# Mutating an antibody Fv against ribosome-binding factor A

The target was ribosome-binding factor A from *Prochlorococcus marinus*: MPNNFRLAKVSSLLKKEITLILQNDLENDLIRDYFVNISKIDLSGDLQHCKIYITSTAKETVRKEIVANLNTAKSFIRNNLGKRIEMRRVPEIIFKEDIVLDKGLSVLKLLDELKNKHQDKNYEDKDANS

The starting Fv, with heavy (HC) and light (LC) chains each numbered sequentially: VH: QVQLQESGPGLVKPSETLSLTCTVSGFSLTDYSLHWVRQAPGKGLEWLGVIGRGGRTYYNTPFTSRLTISVDTSKNQFSLKLSSVTAADTAVYYCARWGSRDGHHWGQGTLVTVSS VL: EIVLTQSPDFQSVTPKEKVTITCRASQSVGLNLHWYQQKPDQSPKLLIKHGSVLESGIPSRFSGSGSGTDFTLTINSLEAEDAATYYCQQSFLLPRTFGQGTKLEIK

Folding the sequences together gives this model.
């Protein structure tokens, strides 16, 4: 049975090592040009499934392409991760947008527009302004 | 504005080391991955290797024993050394900075001929 | 390594006609596929990035499509100045690789 200390420890290790792979080994133009960072890791209790949430300086449409690109590369990333860490089994990984931050910024922008006599209701849930 | 310019000797004798320098301006060398590509006369483009932002290098498989790529930030230069050259290494050599947001930038290219 | 195979190797075309060049990758590169134009004695010039994004300063007659393994460069209404060799290039993984090139001549 996993416990919270082991889960947190393994999550921290995975975040560190995946960050190094993205920075040093992947050499992907989208990752480099848009300053992609891991904001959090959500590792399942059985240590078999890992959700990796990312942020970047990109607008929404490019952010979706970055996530798709990373998920296309996940076999490469898992293989490199297996070379760097000593785990019984490397977890399956999936990359996702960290949309909580983006939604927060969109809500604040909407509230600001409403204070200024509204009129632009169509921009909610748009790309993060960098 | 971004500029890259290759320089080095145009003629190298077989078995010697080919040494080229790329002088850059308009950007910080340590902020981008920097590439070398070559093109033999009448042939296609061949990627040689890269030096990444962290200083790690990656060389194309045929060149792993002969190629060195390095950076000198004080001179705004990065360089290529290819040892034990033969006539097959005759090519135009390009340095490049590639990025999706800022476009791809190539040097003008420099012809290196390997001949006695 | 990811092999890129272009088709055709060579094409002779009449001005103002539509030209289609394909690039097939040996494995998925997602959107990390770019198109270059190279004229004699010049360095390669980026036309299309990430499969379909037109580079600044490139005429709108150039377009790109595709993702994954199959990509297409299209020149609508060919101009005489478009005579060149065209390369696809992947930026998904190291080593970087190029297609073998497509030479385009004007009749």
């Amino acid at each position: 049975m996993p416990n919270n200390f082991r889960l947190a420890k393994v999550s921290s290790l995975l975040k560190k090592e995946i960050t190094l792979i993205l920075q040093n080994d992947l050499e992907n133009d989208l990752i480099r040009d848009y300053f992609v960072n891991i904001s959090k890791i959500d590792l399942s209790g059985d240590l078999q499934h890992c959700k990796i949430y990312i942020t970047s300086t990109a607008k929404e449409t490019v952010r979706k392409e970055i996530v798709a690109n990373l998920n296309t590369a996940k076999s490469f990333i898992r293989n490199n991760l297996g070379k760097r860490i000593e785990m019984r089994r490397v977890p399956e990984i999936i990359f996702k947008e960290d949309i909580v931050l983006d939604k927060g910024l969109s809500v604040l922008k909407l509230l600001d527009e409403l204070k200024n006599k509204h009129q632009d209701k169509n921009y909610e849930d748009k790309d993060a302004n960098s | 504005q971004v500029q890259l310019q290759e320089s080095g000797p145009g003629l190298v004798k077989p078995s010697e080391t080919l040494s080229l320098t790329c002088t850059v301006s308009g950007f910080s060398l340590t902020d981008y991955s920097l590439h070398w590509v070559r093109q033999a006369p009448g042939k296609g483009l061949e990627w040689l290797g890269v030096i990444g932002r962290g200083g790690r290098t990656y060389y194309n498989t045929p060149f792993t024993s002969r190629l060195t790529i390095s950076v000198d930030t004080s001179k705004n230069q990065f360089s290529l050394k290819l040892s034990s050259v033969t006539a097959a290494d005759t090519a135009v050599y390009y340095c490049a900075r590639w990025g999706s947001r800022d476009g791809h930038h190539w040097g003008q290219g420099t012809l290196v001929t390997v001949s006695s | 390594e990811i092999v890129l195979t272009q088709s055709p190797d060579f094409q002779s075309v009449t001005p103002k006609e539509k030209v289609t060049i394909t690039c097939r990758a040996s494995q998925s590169v997602g959107l990390n596929l770019h198109w270059y134009q190279q004229k004699p004695d010049q360095s390669p010039k980026l036309l299309i990035k990430h499969g379909s994004v037109l580079e600044s300063g490139i005429p709108s007659r150039f377009s790109g499509s595709g993702s994954g393994t199959d990509f297409t460069l299209t020149i609508n209404s060919l101009e005489a100045e478009d005579a060149a060799t065209y390369y696809c290039q992947q930026s998904f993984l190291l080593p970087r690789t190029f297609g073998q090139g497509t030479k385009l001549e004007i009749k």

All structures and binding outcomes here were computed by a model, and none was measured experimentally.

## 1. HC R53E and LC F92L

Pairing HC R53E with LC F92L left the modelled interaction about the same, so the starting design remained the current lead. One mutation reversed a charge in CDR-H2, and the other removed an aromatic ring from CDR-L3. Neither Fv could be placed reliably on the target, leaving no contacts to compare.

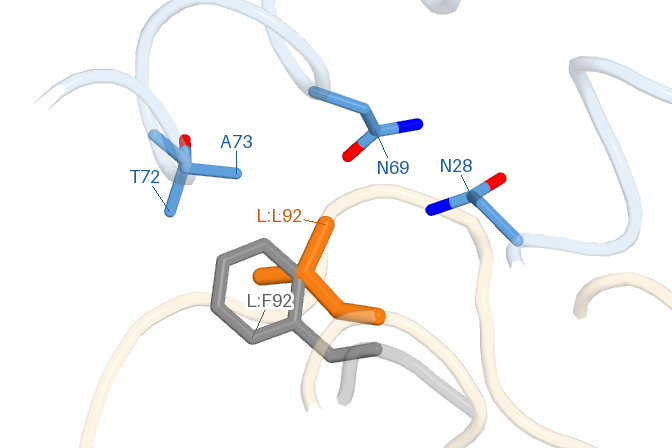
LC F92L is shown with the old side chain in gray, the new one in orange, and target N28, N69, T72 and A73 in blue. These views use one predicted model apiece and draw its polar contacts as dashes; a bond that most other predictions lack is treated as absent in the text.

## 2. HC Y58R

HC Y58R came out ahead in the prediction and became the current lead. The Fv now took a defined position, in which the new CDR-H2 arginine formed a salt bridge with target D25 and a hydrogen bond to its backbone. Arginine's long, positively charged side chain probably suited this acidic spot better than neutral tyrosine.

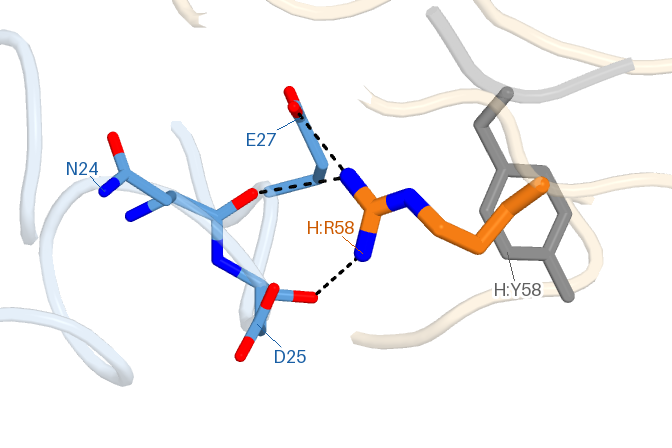
HC Y58R is shown with target N24, D25 and E27.

## 3. HC R58F

With HC R58F, the modelled interaction got much weaker, and the arginine was kept. Phenylalanine could supply neither the salt bridge nor the hydrogen bond to target D25, and the Fv lost its clear placement. Both aromatic residues had now fared worse than arginine, suggesting that bulk alone was insufficient here.

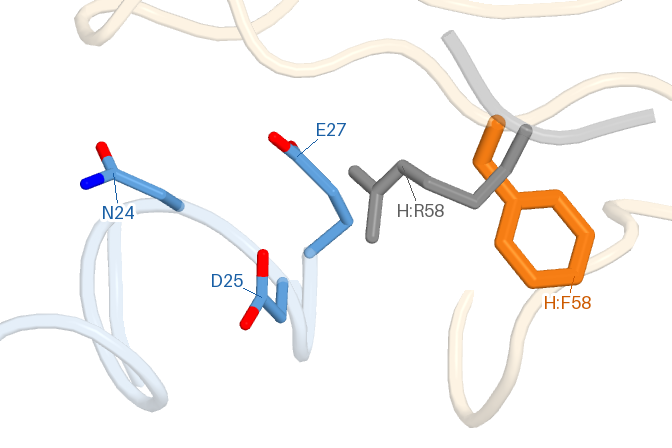
HC R58F appears beside target N24, D25 and E27.

## 4. HC S100P and LC N32S

The variant carrying HC S100P and LC N32S fell behind in the prediction and was dropped. In the current lead, HC S100 lay against target D33 and hydrogen-bonded to it through both side chain and backbone, while LC N32 hydrogen-bonded to target N69. The variant had no dependable binding mode. Proline lacks both a hydroxyl and a backbone NH, and serine has less reach than asparagine, so either mutation could have been responsible.

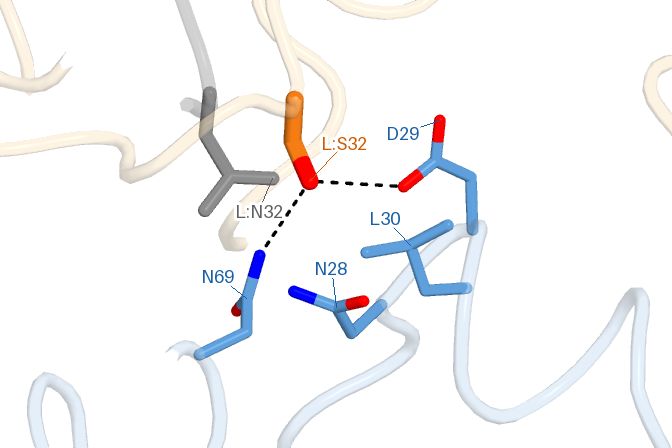
LC N32S is drawn with target N28, D29, L30 and N69.

## 5. HC R101L

HC R101L weakened the modelled interaction and was not retained. This CDR-H3 arginine had hydrogen-bonded to target D33 through its backbone, whereas the leucine variant's position was uncertain. Leucine has the same backbone groups, so that contact did not explain the result. Losing a positive charge near an acidic surface may have mattered.

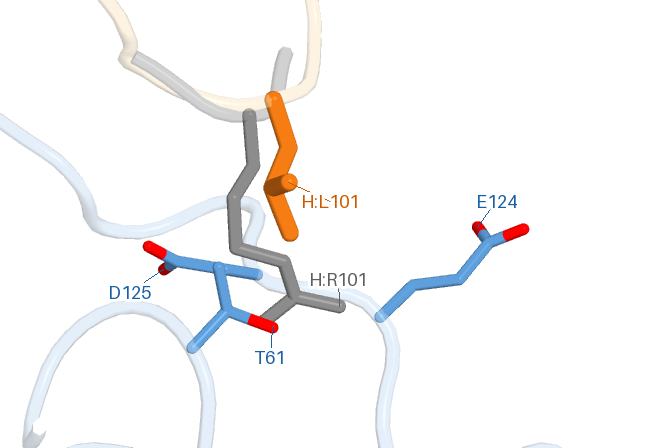
HC R101L is shown with target T61, E124 and D125, with the earlier Fv superimposed on the new pose.

## 6. HC R56H

The prediction put HC R56H behind the current lead, which stayed in place. The arginine had formed a salt bridge with target D25, though it also sat near the positive target R84. With histidine, no convincing complex emerged. Being shorter and mostly uncharged, histidine probably gave up more in attraction than it relieved in repulsion.

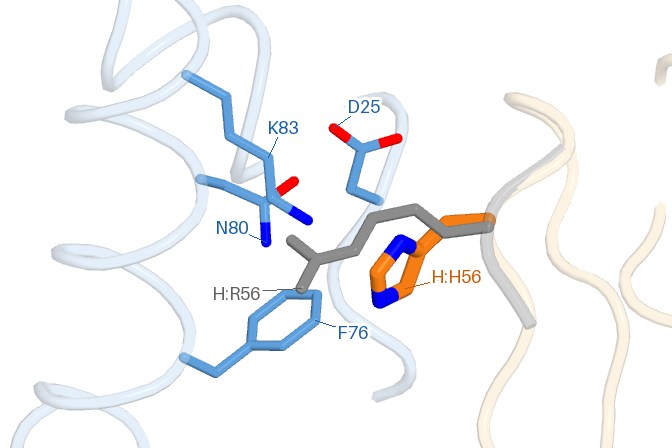
HC R56H is shown with target D25, F76, N80 and K83, with the earlier Fv overlaid on the new pose.

## 7. LC L31I

The modelled interaction got slightly stronger with LC L31I, which was carried forward. Like leucine, the CDR-L1 isoleucine rested against target L30 and E65. Elsewhere, target D29 gained contact with HC S100 and a hydrogen bond from LC H50. Moving the side chain's branch point may have subtly adjusted the fit while preserving its hydrophobic character.

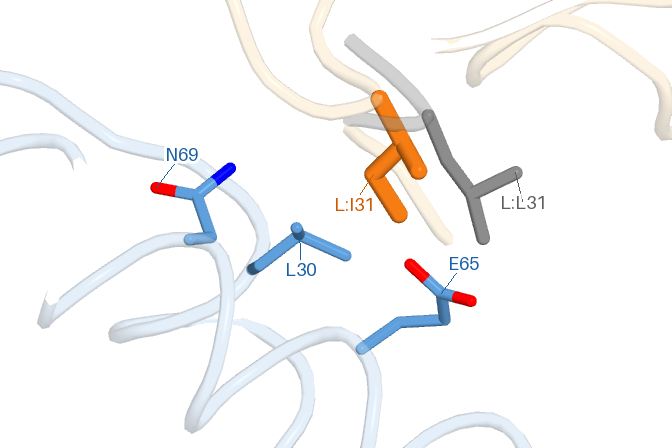
LC L31I appears with target L30, E65 and N69.

## 8. HC R53D and HC G99S

Together, HC R53D and HC G99S came out roughly level in the prediction, so the current lead was unchanged. HC R53 had been near the similarly charged target R32, whereas the aspartate only grazed target F35. HC G99 had brushed target D29 and D33, and the serine hydrogen-bonded to the latter.

New contacts also formed with target N24 and R32, but HC S100 lost its packing and side-chain hydrogen bond with target D33. The gains and losses may have cancelled.

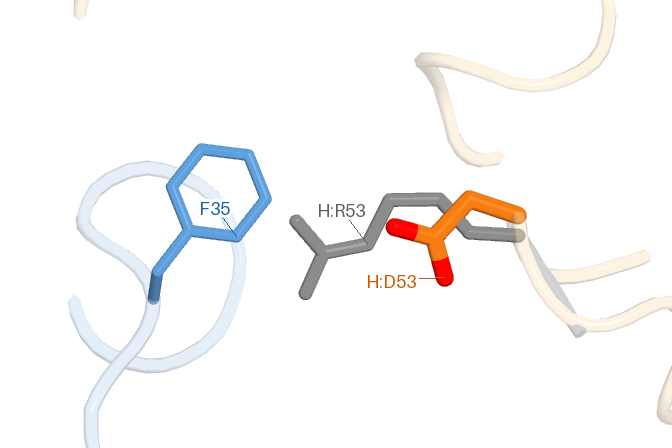
HC R53D is drawn with target F35, with the earlier Fv superimposed on the new pose.

## 9. HC R53H and HC S100N

Combining HC R53H with HC S100N made the modelled interaction far weaker, and both were discarded. Histidine should have eased repulsion from target R32, but the Fv no longer had a trustworthy position. HC S100 had fitted against target D29 and D33, hydrogen-bonding to the latter, and asparagine may have been too large there. Neither mutation was tested alone.

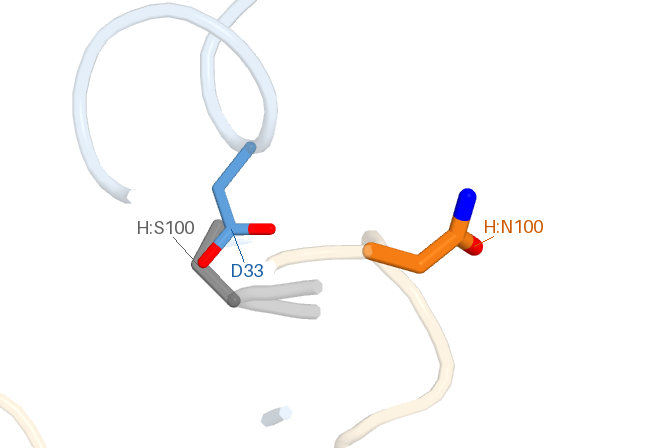
HC S100N is shown with target D33, with the earlier Fv overlaid on the new pose.

## 10. HC S33E and HC R53D

The variant with HC S33E and HC R53D moved ahead in the prediction and became the current lead. In CDR-H1, HC S33 had hydrogen-bonded to target E27. The glutamate instead formed a salt bridge with target R32, although it brought a negative charge near target E27. HC D53 made no consistent contact, but the mutation removed a positive charge near target R32.

LC N32 and LC S91 gained hydrogen bonds to target D29, while HC R101 lost its bond to target D33. Better charge matching around target R32 plausibly helped, though neither mutation could be credited separately.

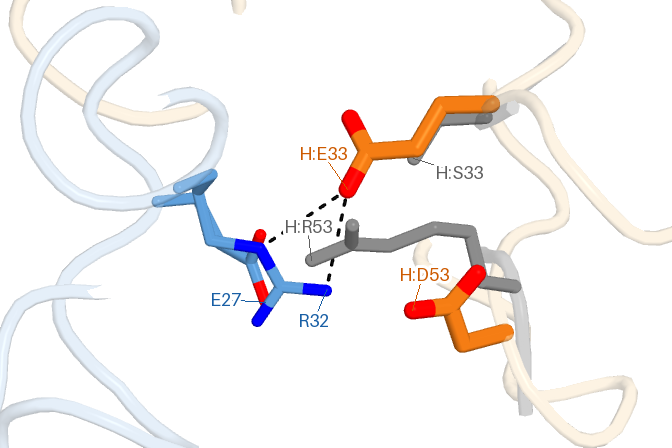
HC S33E and HC R53D appear with target E27 and R32, with the earlier Fv superimposed on the new pose.

## 11. HC R58F

In this new background, HC R58F landed far behind in the prediction and was rejected. The arginine had by now shifted to a salt bridge with target E27 and a hydrogen bond to the backbone of target N24. Phenylalanine again left the complex poorly defined, suggesting that charge and hydrogen bonding mattered here even as the partners changed.

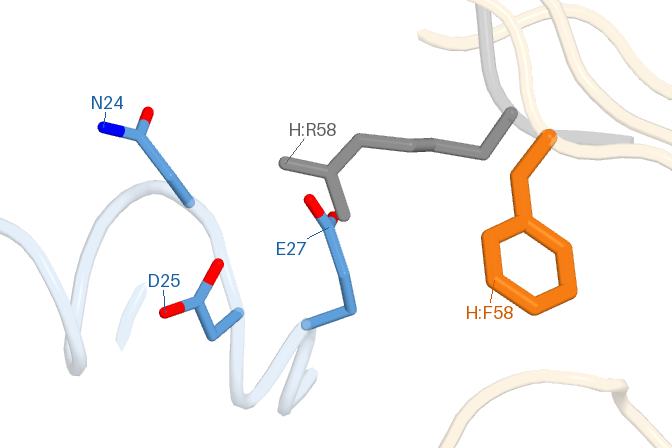
HC R58F is drawn with target N24, D25 and E27.

## 12. LC G30V

LC G30V strengthened the modelled interaction and was adopted. Glycine had made only glancing contact with target N69, whereas valine nestled against target A68, N69 and T72. Its compact, nonpolar side chain probably filled unused space along this helix.

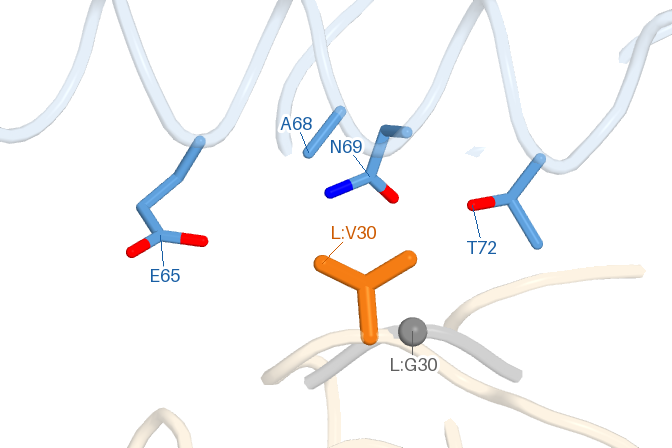
LC G30V is shown with target E65, A68, N69 and T72.

## 13. HC E33S

The reversion HC E33S came out slightly ahead in the prediction, giving a new current lead. Serine stayed against target R32, exchanging the salt bridge for a hydrogen bond, and removed the negative charge near target E27. HC R56 gained a salt bridge to target D25, and HC R58 traded its bridge to target E27 for a hydrogen bond to the target D25 backbone. Reduced repulsion may have helped, and the glutamate appeared dispensable in this background.

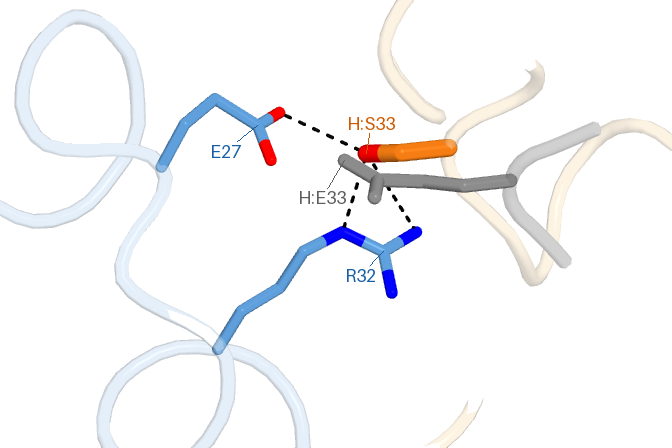
HC E33S appears beside target E27 and R32.

## 14. LC N32S and LC F92L

With LC N32S and LC F92L, the modelled interaction became much weaker, and neither was kept. LC N32 had hydrogen-bonded to target D29 and N69. LC F92 had covered target N69, T72 and A73, with its backbone bonded to target N28. The variant could not be positioned reliably. The smaller side chains may have fallen short of these partners, but their separate effects remained unknown.

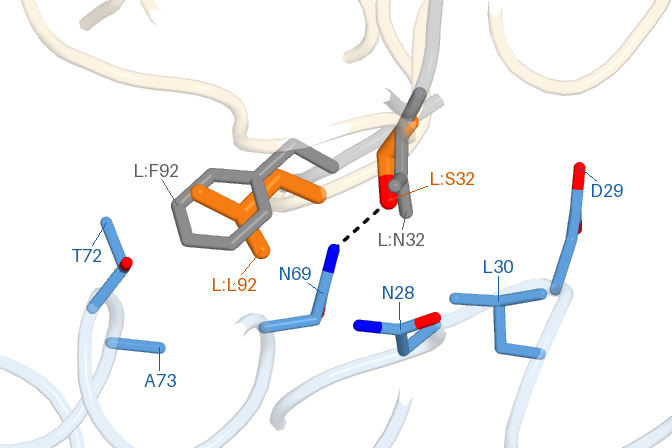
LC N32S and LC F92L are shown with target N28, D29, L30, N69, T72 and A73.

## What the predictions favored

Variant 13 was the best overall, far ahead of the start in the prediction. It carried HC R53D, HC Y58R, LC G30V and LC L31I.

Final sequence: VH: QVQLQESGPGLVKPSETLSLTCTVSGFSLTDYSLHWVRQAPGKGLEWLGVIGDGGRTRYNTPFTSRLTISVDTSKNQFSLKLSSVTAADTAVYYCARWGSRDGHHWGQGTLVTVSS VL: EIVLTQSPDFQSVTPKEKVTITCRASQSVVINLHWYQQKPDQSPKLLIKHGSVLESGIPSRFSGSGSGTDFTLTINSLEAEDAATYYCQQSFLLPRTFGQGTKLEIK

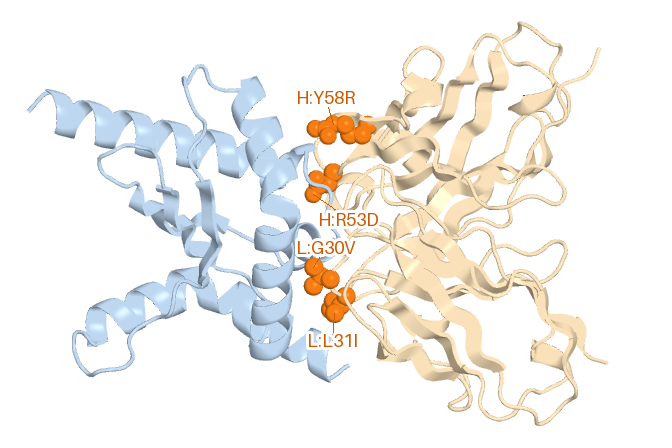
The final complex shows the target in pale blue, the Fv in pale orange, and side chains differing from the start as orange spheres.

On the heavy chain, the predictions favored matching local charge. Arginines at HC 56 and 58 engaged target N24 and D25, while target R32 took a hydrogen bond from HC S33 and, in the final model, a salt bridge from HC D53. Small, polar HC S100 bonded to target D29 and D33, and HC R101 reached target D33, Y34 and D127.

On the light chain, they favored nonpolar side chains against the target's helices: branched LC V30 and LC I31, alongside the retained LC F92 and LC L93. Hydrogen bonds from LC N32, LC H50 and LC S91 converged on target D29.

The predictions disfavored aromatics at HC 58, histidine at HC 56 and leucine at HC 101. They also argued against replacing HC S100 or shrinking LC N32 and LC F92, although that evidence came only from paired mutations.